Substitutions in a minibinder against a YkuD domain-containing protein

The target is a bacterial YkuD domain-containing protein.

Target sequence: MAVILGDGWELLVVRRFEQARKTPRGEKIRTVGTYEVYHDGVRQADPSLQGQMAESRGPGANRPRANGKRVAEGRYALATQGTPETKYHTFEYDRSERSSGRPKPGFEITVPGPRTGILVHPGTGFLASVGCLNPCTNLPDETENIDYAGSRRRVIALIDDMAAFLGRHFPSSGELFIPRGFAVIDGEP

Starting binder sequence: SEEERVKEFLADVADDFGMDPDEFFEFAKSHDPKLFQELLKADDLNDAADVVDLIDAFKKSKQ

Modelled complex:
Amino acid sequence: MAVILGDGWELLVVRRFEQARKTPRGEKIRTVGTYEVYHDGVRQADPSLQGQMAESRGPGANRPRANGKRVAEGRYALATQGTPETKYHTFEYDRSERSSGRPKPGFEITVPGPRTGILVHPGTGFLASVGCLNPCTNLPDETENIDYAGSRRRVIALIDDMAAFLGRHFPSSGELFIPRGFAVIDGEP
Amino acid sequence: SEEERVKEFLADVADDFGMDPDEFFEFAKSHDPKLFQELLKADDLNDAADVVDLIDAFKKSKQ
Repeated sequence: MAVILGDGWELLVVRRFEQARKTPRGEKIRTVGTYEVYHDGVRQADPSLQGQMAESRGPGANRPRANGKRVAEGRYALATQGTPETKYHTFEYDRSERSSGRPKPGFEITVPGPRTGILVHPGTGFLASVGCLNPCTNLPDETENIDYAGSRRRVIALIDDMAAFLGRHFPSSGELFIPRGFAVIDGEP
Repeated sequence: SEEERVKEFLADVADDFGMDPDEFFEFAKSHDPKLFQELLKADDLNDAADVVDLIDAFKKSKQ
């Protein structure tokens, strides 16, 4: 069980359930939870900073590499994304909600062990992304797709809020740890 | 093979969006060969966000 410590910018993700969708090619499973943001332990009421979070199926595990699962519960440091070669950037990404806007917004959750590239980034469909976290809304059951525009808007809002709260301590380039930035991931449904 | 891997990925995407998987696969190859080559080379094929533009183009082509 992971909990907010009340220090820094904390993204709380609470996993609620798994949803299973039958397709012609088999069964797909996603984890659906809720998220909200805390500033030094104070929950942010802004609707753009809360919603649902989609992830891969459980159980949560940070090893081995490429295990196809959601990450383990924990309080993890965050990092910025972006080299000229990466798809997801924490800086200078296209600010539209449109899928055509490039580069795309995102930031990394750094987990211990061999799994790298666990990002918070926009999603679409049922769940195309393995191991990553896709902010969204309106997933009451397995029949609903993630709305890309809404998901992208929410990732942008998270980055904007983190930068504003952390101020001058927020990094100015990709591939850096974000001082006082954390994801707190709780639940094993 | 790499092409079979891409075909499975695109079929999975097609299921989510109610598209014919074989037609979508052939559309990917003909409509956006640069993207298709990128998919063949990808270490990890699991992000439908990489093909949202292709989805939109395919749906438009069927109108």

All structures here are computational predictions, and every outcome is calculated from the modelled interface rather than measured.

Problem 1. How does the binder fare with D53->L, in helix 4?

Solution. Predicted affinity is about the same, and the parent sequence is kept. D53 hydrogen-bonds to target S99 and forms a salt bridge with target R102, whereas leucine rests against target S100. The new packing may offset the lost polar contacts.

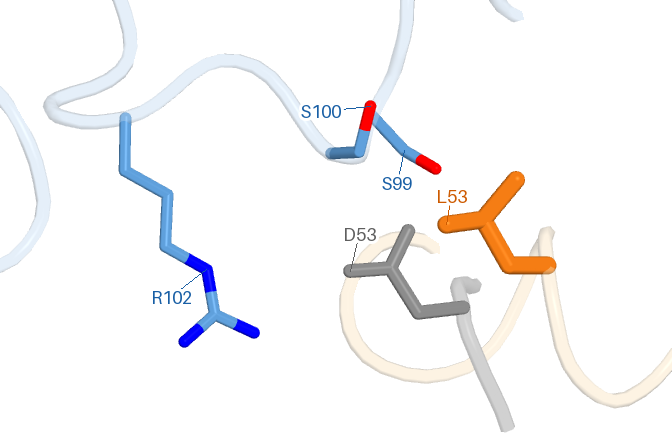
D53->L near target S99, S100 and R102, with the old side chain in gray, the new one in orange and target residues in blue. Throughout, dashed lines are the polar contacts of just the one model drawn; the text counts only contacts that most of the models share.

Problem 2. What follows from F17->A + D50->W, in helices 1 and 4?

Solution. The variant is expected to be a far weaker binder. In the parent sequence, F17 lies against target G125, and D50 forms salt bridges with target K87 and K104. The variant cannot be placed reliably on the target. Lost packing, lost charge pairing or tryptophan's bulk could each contribute.

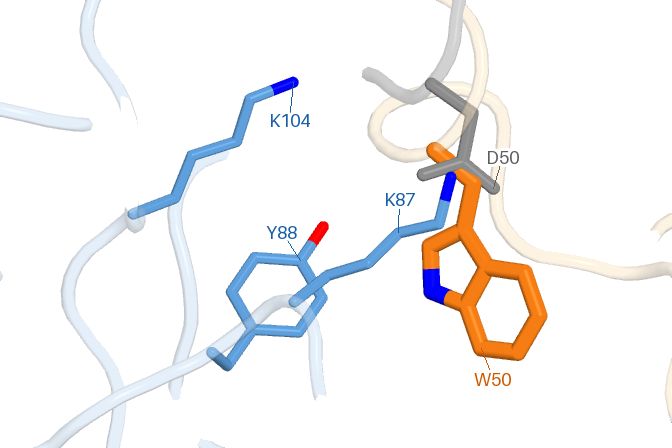
D50->W with target K87, Y88 and K104.

Problem 3. What does D12->Y + D16->Q do in helix 1?

Solution. Predicted affinity decreases sharply. Both aspartates pair with target K28, and D16 also pairs with target R21 and hydrogen-bonds to the backbone of target F126. No dependable binding mode emerges for the variant, plausibly because two negative charges vanish beside a basic patch.

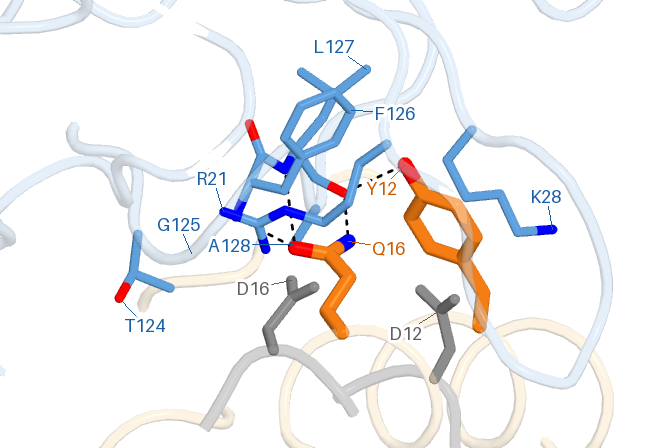
D12->Y + D16->Q with target R21, K28 and T124 through A128.

Problem 4. How does A48->P, at the start of helix 4, compare with the parent sequence?

Solution. It ranks higher and is carried forward. Alanine only grazes target T124 and A128, while proline packs against both. Its ring probably fills the space better, and proline is generally well tolerated in a helix's first turn.

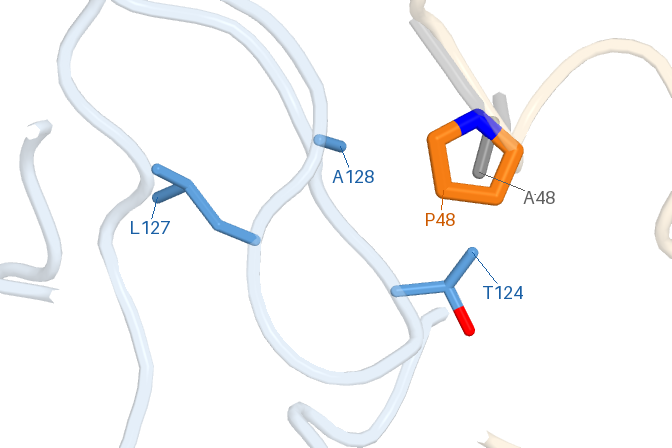
A48->P with target T124, L127 and A128.

Problem 5. What is the effect of D47->F, in the loop before helix 4?

Solution. This substitution is predicted to weaken binding. D47 forms a salt bridge with target K87 and a hydrogen bond with target Y88. Phenylalanine makes neither and merely brushes target A128. The binder shifts, so that its F9 meets target A128 and its E38 pairs with target K87, while its D12 loses the salt bridge to target K28. The gains apparently fail to cover the losses.

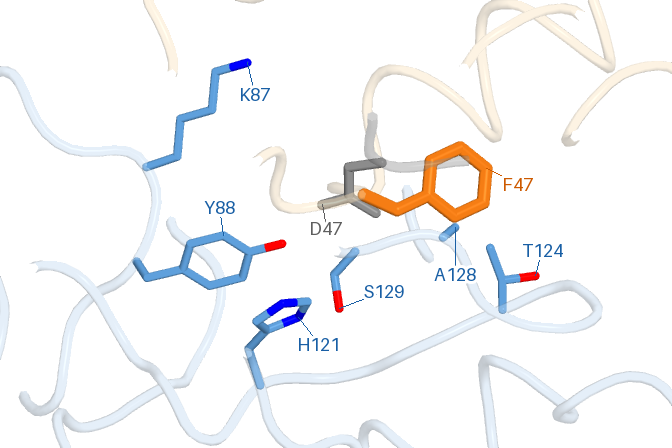
D47->F with target K87, Y88, A128 and S129.

Problem 6. Where does D16->G + D47->T, in helix 1 and that same loop, rank?

Solution. It ranks far lower. The side chains that pair with target R21, K28 and K87 are gone, and the binder's position becomes uncertain. Glycine may also loosen the helix, but this round cannot separate the two substitutions.

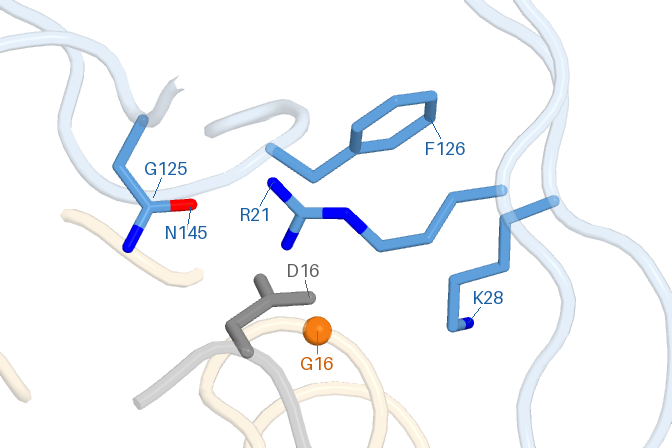
D16->G with target R21, K28, G125, F126 and N145.

Problem 7. What happens with A49->G, early in helix 4?

Solution. Predicted affinity increases, and G49 joins P48 in the parent sequence. Alanine's contact with target Y148 gives way to a hydrogen bond from the binder backbone to target K104, a bond also seen in the starting design. Binder E38 gains a salt bridge with target R102. Removing the methyl group may let the helix sit more favorably.

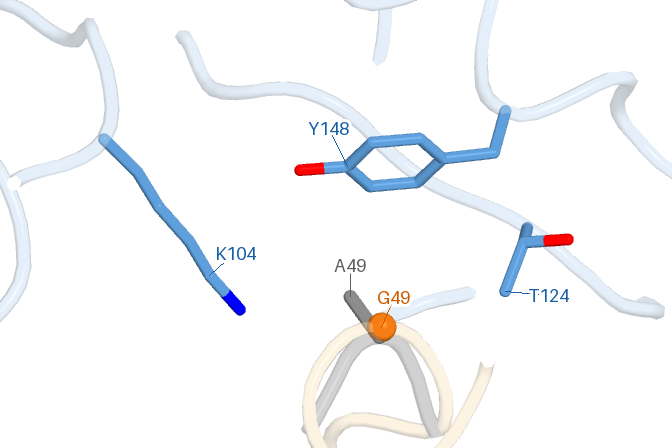
A49->G with target K104, T124 and Y148.

Problem 8. How does the binder respond to F17->Y + G49->M, in helices 1 and 4?

Solution. The pair is predicted to be very harmful. Tyrosine still touches target G125 and adds hydrogen bonds to its backbone and to target T124. Methionine contacts target K104, P122, G123, T124 and Y148. However, the backbone bond to K104 disappears, as do the links from binder N46 to target S129 and binder E38 to target R102. Added bulk may pry neighboring contacts apart, though neither substitution can be singled out.

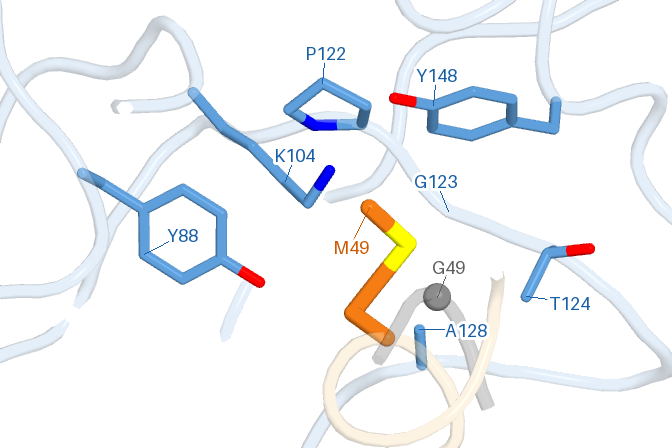
G49->M with target residues including K104, P122, G123, T124 and Y148.

Problem 9. What does D53->K do in helix 4?

Solution. It is predicted to weaken binding greatly. The hydrogen bond to target S99 fades to a glancing contact, and binder G49 loses its bond to target K104. Leucine gives up the S99 bond harmlessly in round 1, so the likelier cause is a positive charge near target R102 and K104.

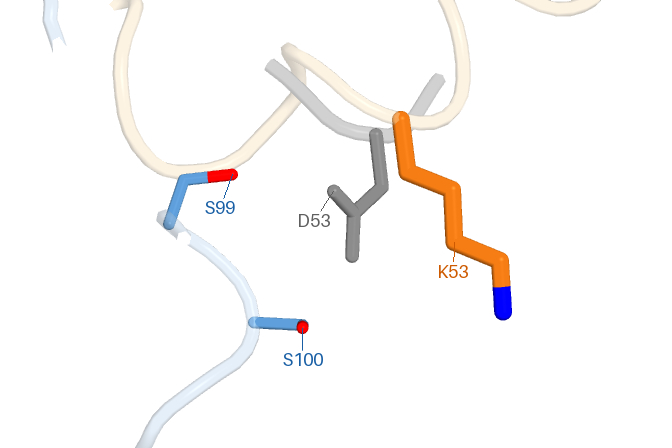
D53->K with target S99 and S100.

Problem 10. How does D16->K, in helix 1, fare?

Solution. Predicted affinity decreases steeply, and the modelled complex is unreliable. Lysine puts a positive charge where aspartate pairs with target R21 and K28, probably turning attraction into repulsion.

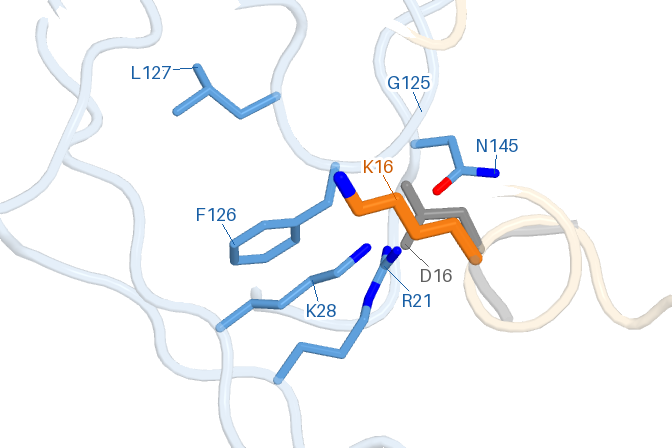
D16->K, overlaid on the earlier design's pose, with target R21, K28, F126 and N145.

Problem 11. What comes of D47->L, in the loop before helix 4?

Solution. A much weaker binder is expected. Leucine drops the bonds to target K87 and Y88 and finds no lasting partner. The binder moves, picking up contacts with target R25, R65 and A128, while its D12 loses the salt bridge to target K28 and its D15 stops packing against target T23 and P24. Together with round 5, this suggests that D47 helps orient the whole binder.

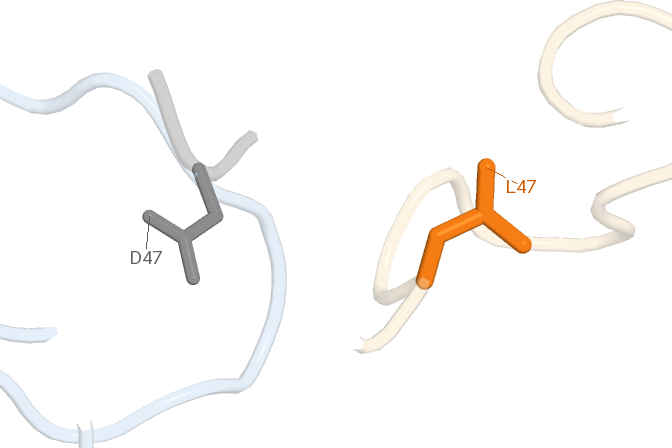
D47->L, with the old binder overlaid on the new pose and no target residue near enough to draw.

Problem 12. Where does D15->E, in helix 1, rank?

Solution. It ranks lower than the parent sequence. Glutamate keeps the hydrogen bond to target T23 and still touches target R25, but loses the R25 salt bridge and the packing against target T23 and P24. Binder E8 pairs with R25 instead. The charge is unchanged, so the shorter aspartate seems to fit this target loop better.

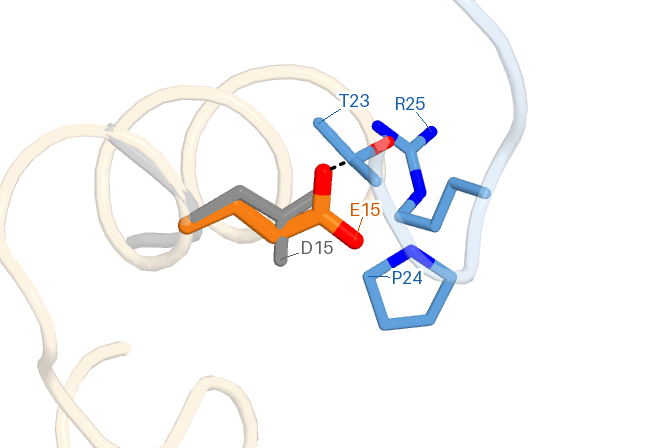
D15->E with target T23, P24 and R25.

Problem 13. What is the effect of D16->F, in helix 1?

Solution. The substitution is predicted to be severely harmful, and no convincing placement is found. An aromatic ring can replace neither the salt bridges to target R21 and K28 nor the hydrogen bond to the backbone of target F126. Losing aspartate therefore appears costly even without a charge reversal.

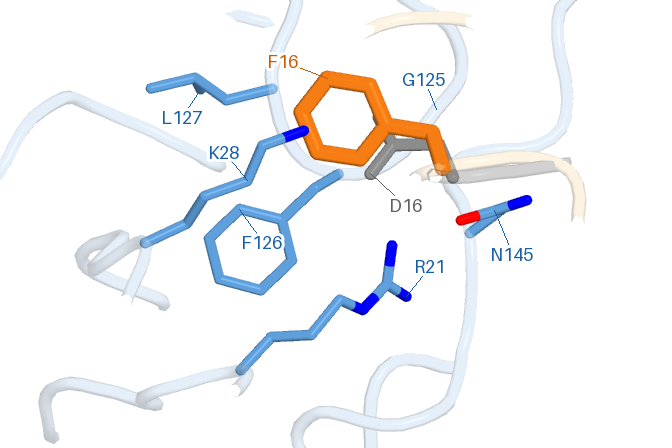
D16->F, overlaid on the earlier design's pose, with target R21, K28, F126 and N145.

Problem 14. What follows from A11->G + N46->D, in helix 1 and the loop before helix 4?

Solution. The pair is predicted to strengthen binding, and both enter the parent sequence. Binder position 11 trades packing against target R25 for a backbone hydrogen bond to it. D46 retains asparagine's packing and backbone-to-backbone bond with target S129, and also touches target V130 and hydrogen-bonds to its backbone. Binder E8 gains a salt bridge with R25, and binder D12 packs against target K28. A carboxylate is a good partner for a backbone amide, but either substitution could account for the gain.

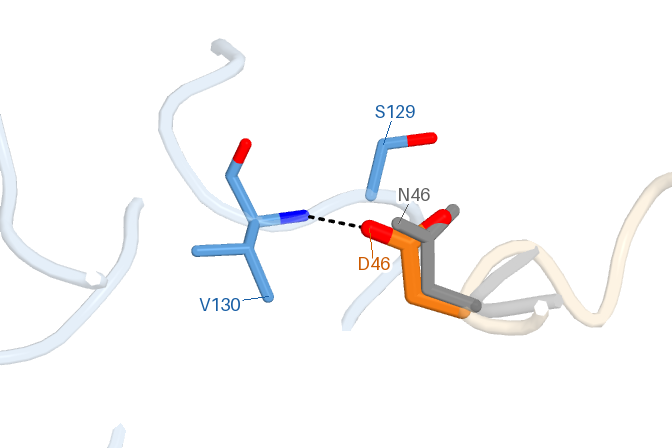
N46->D with target S129 and V130.

Problem 15. How does F17->S + D47->E, in helix 1 and that same loop, fare?

Solution. It ranks far lower, with no trustworthy binding mode. Serine removes the ring lying against target G125, while the longer glutamate may disturb the bonds D47 makes to target K87, Y88 and S129. Their separate effects are unknown.

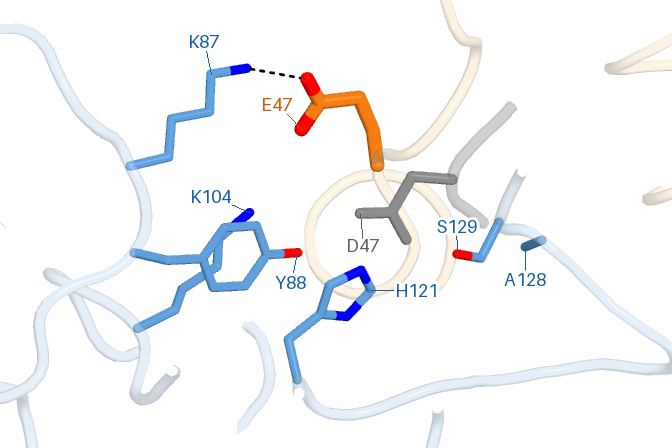
D47->E with target residues including K87, Y88 and S129.

The best design carries A11->G + N46->D + A48->P + A49->G. It has a confidently modelled interface and is expected to be a far stronger binder than the starting design.

Final binder sequence: SEEERVKEFLGDVADDFGMDPDEFFEFAKSHDPKLFQELLKADDLDDPGDVVDLIDAFKKSKQ

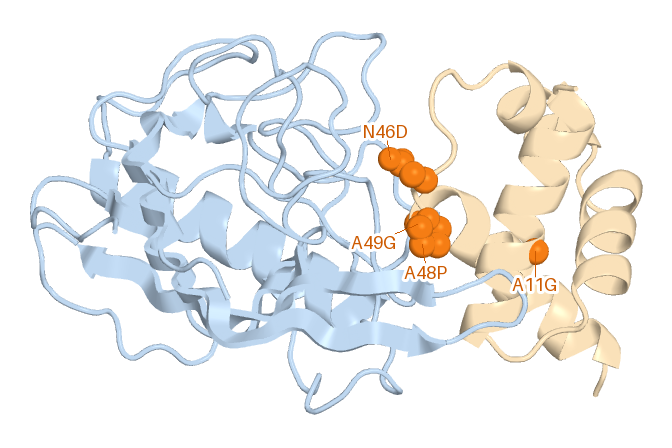
The final complex, with the target in pale blue, the binder in pale orange and side chains that differ from the start as orange spheres.

The predictions favor an acidic binder facing this target's basic residues. The clearest preferences are for aspartate at binder position 16, against target R21 and K28, and at 47, against target K87 and Y88. Aspartate also outranks glutamate at 15, beside target R25. Binder D12, F17 and D50 contact target K28, G125 and K87 respectively, but are changed only in pairs, and binder V52, against target S99, T124 and Y148, is untested.

At the start of helix 4, the predictions favor compact residues, with proline at 48 and glycine at 49. They also favor G11 and D46 taken together. Position 53 accepts aspartate or leucine. They argue against lysine at 16 or 53, hydrophobic replacements at 16 or 47, and enlarging 17 and 49 together, even though that adds contacts.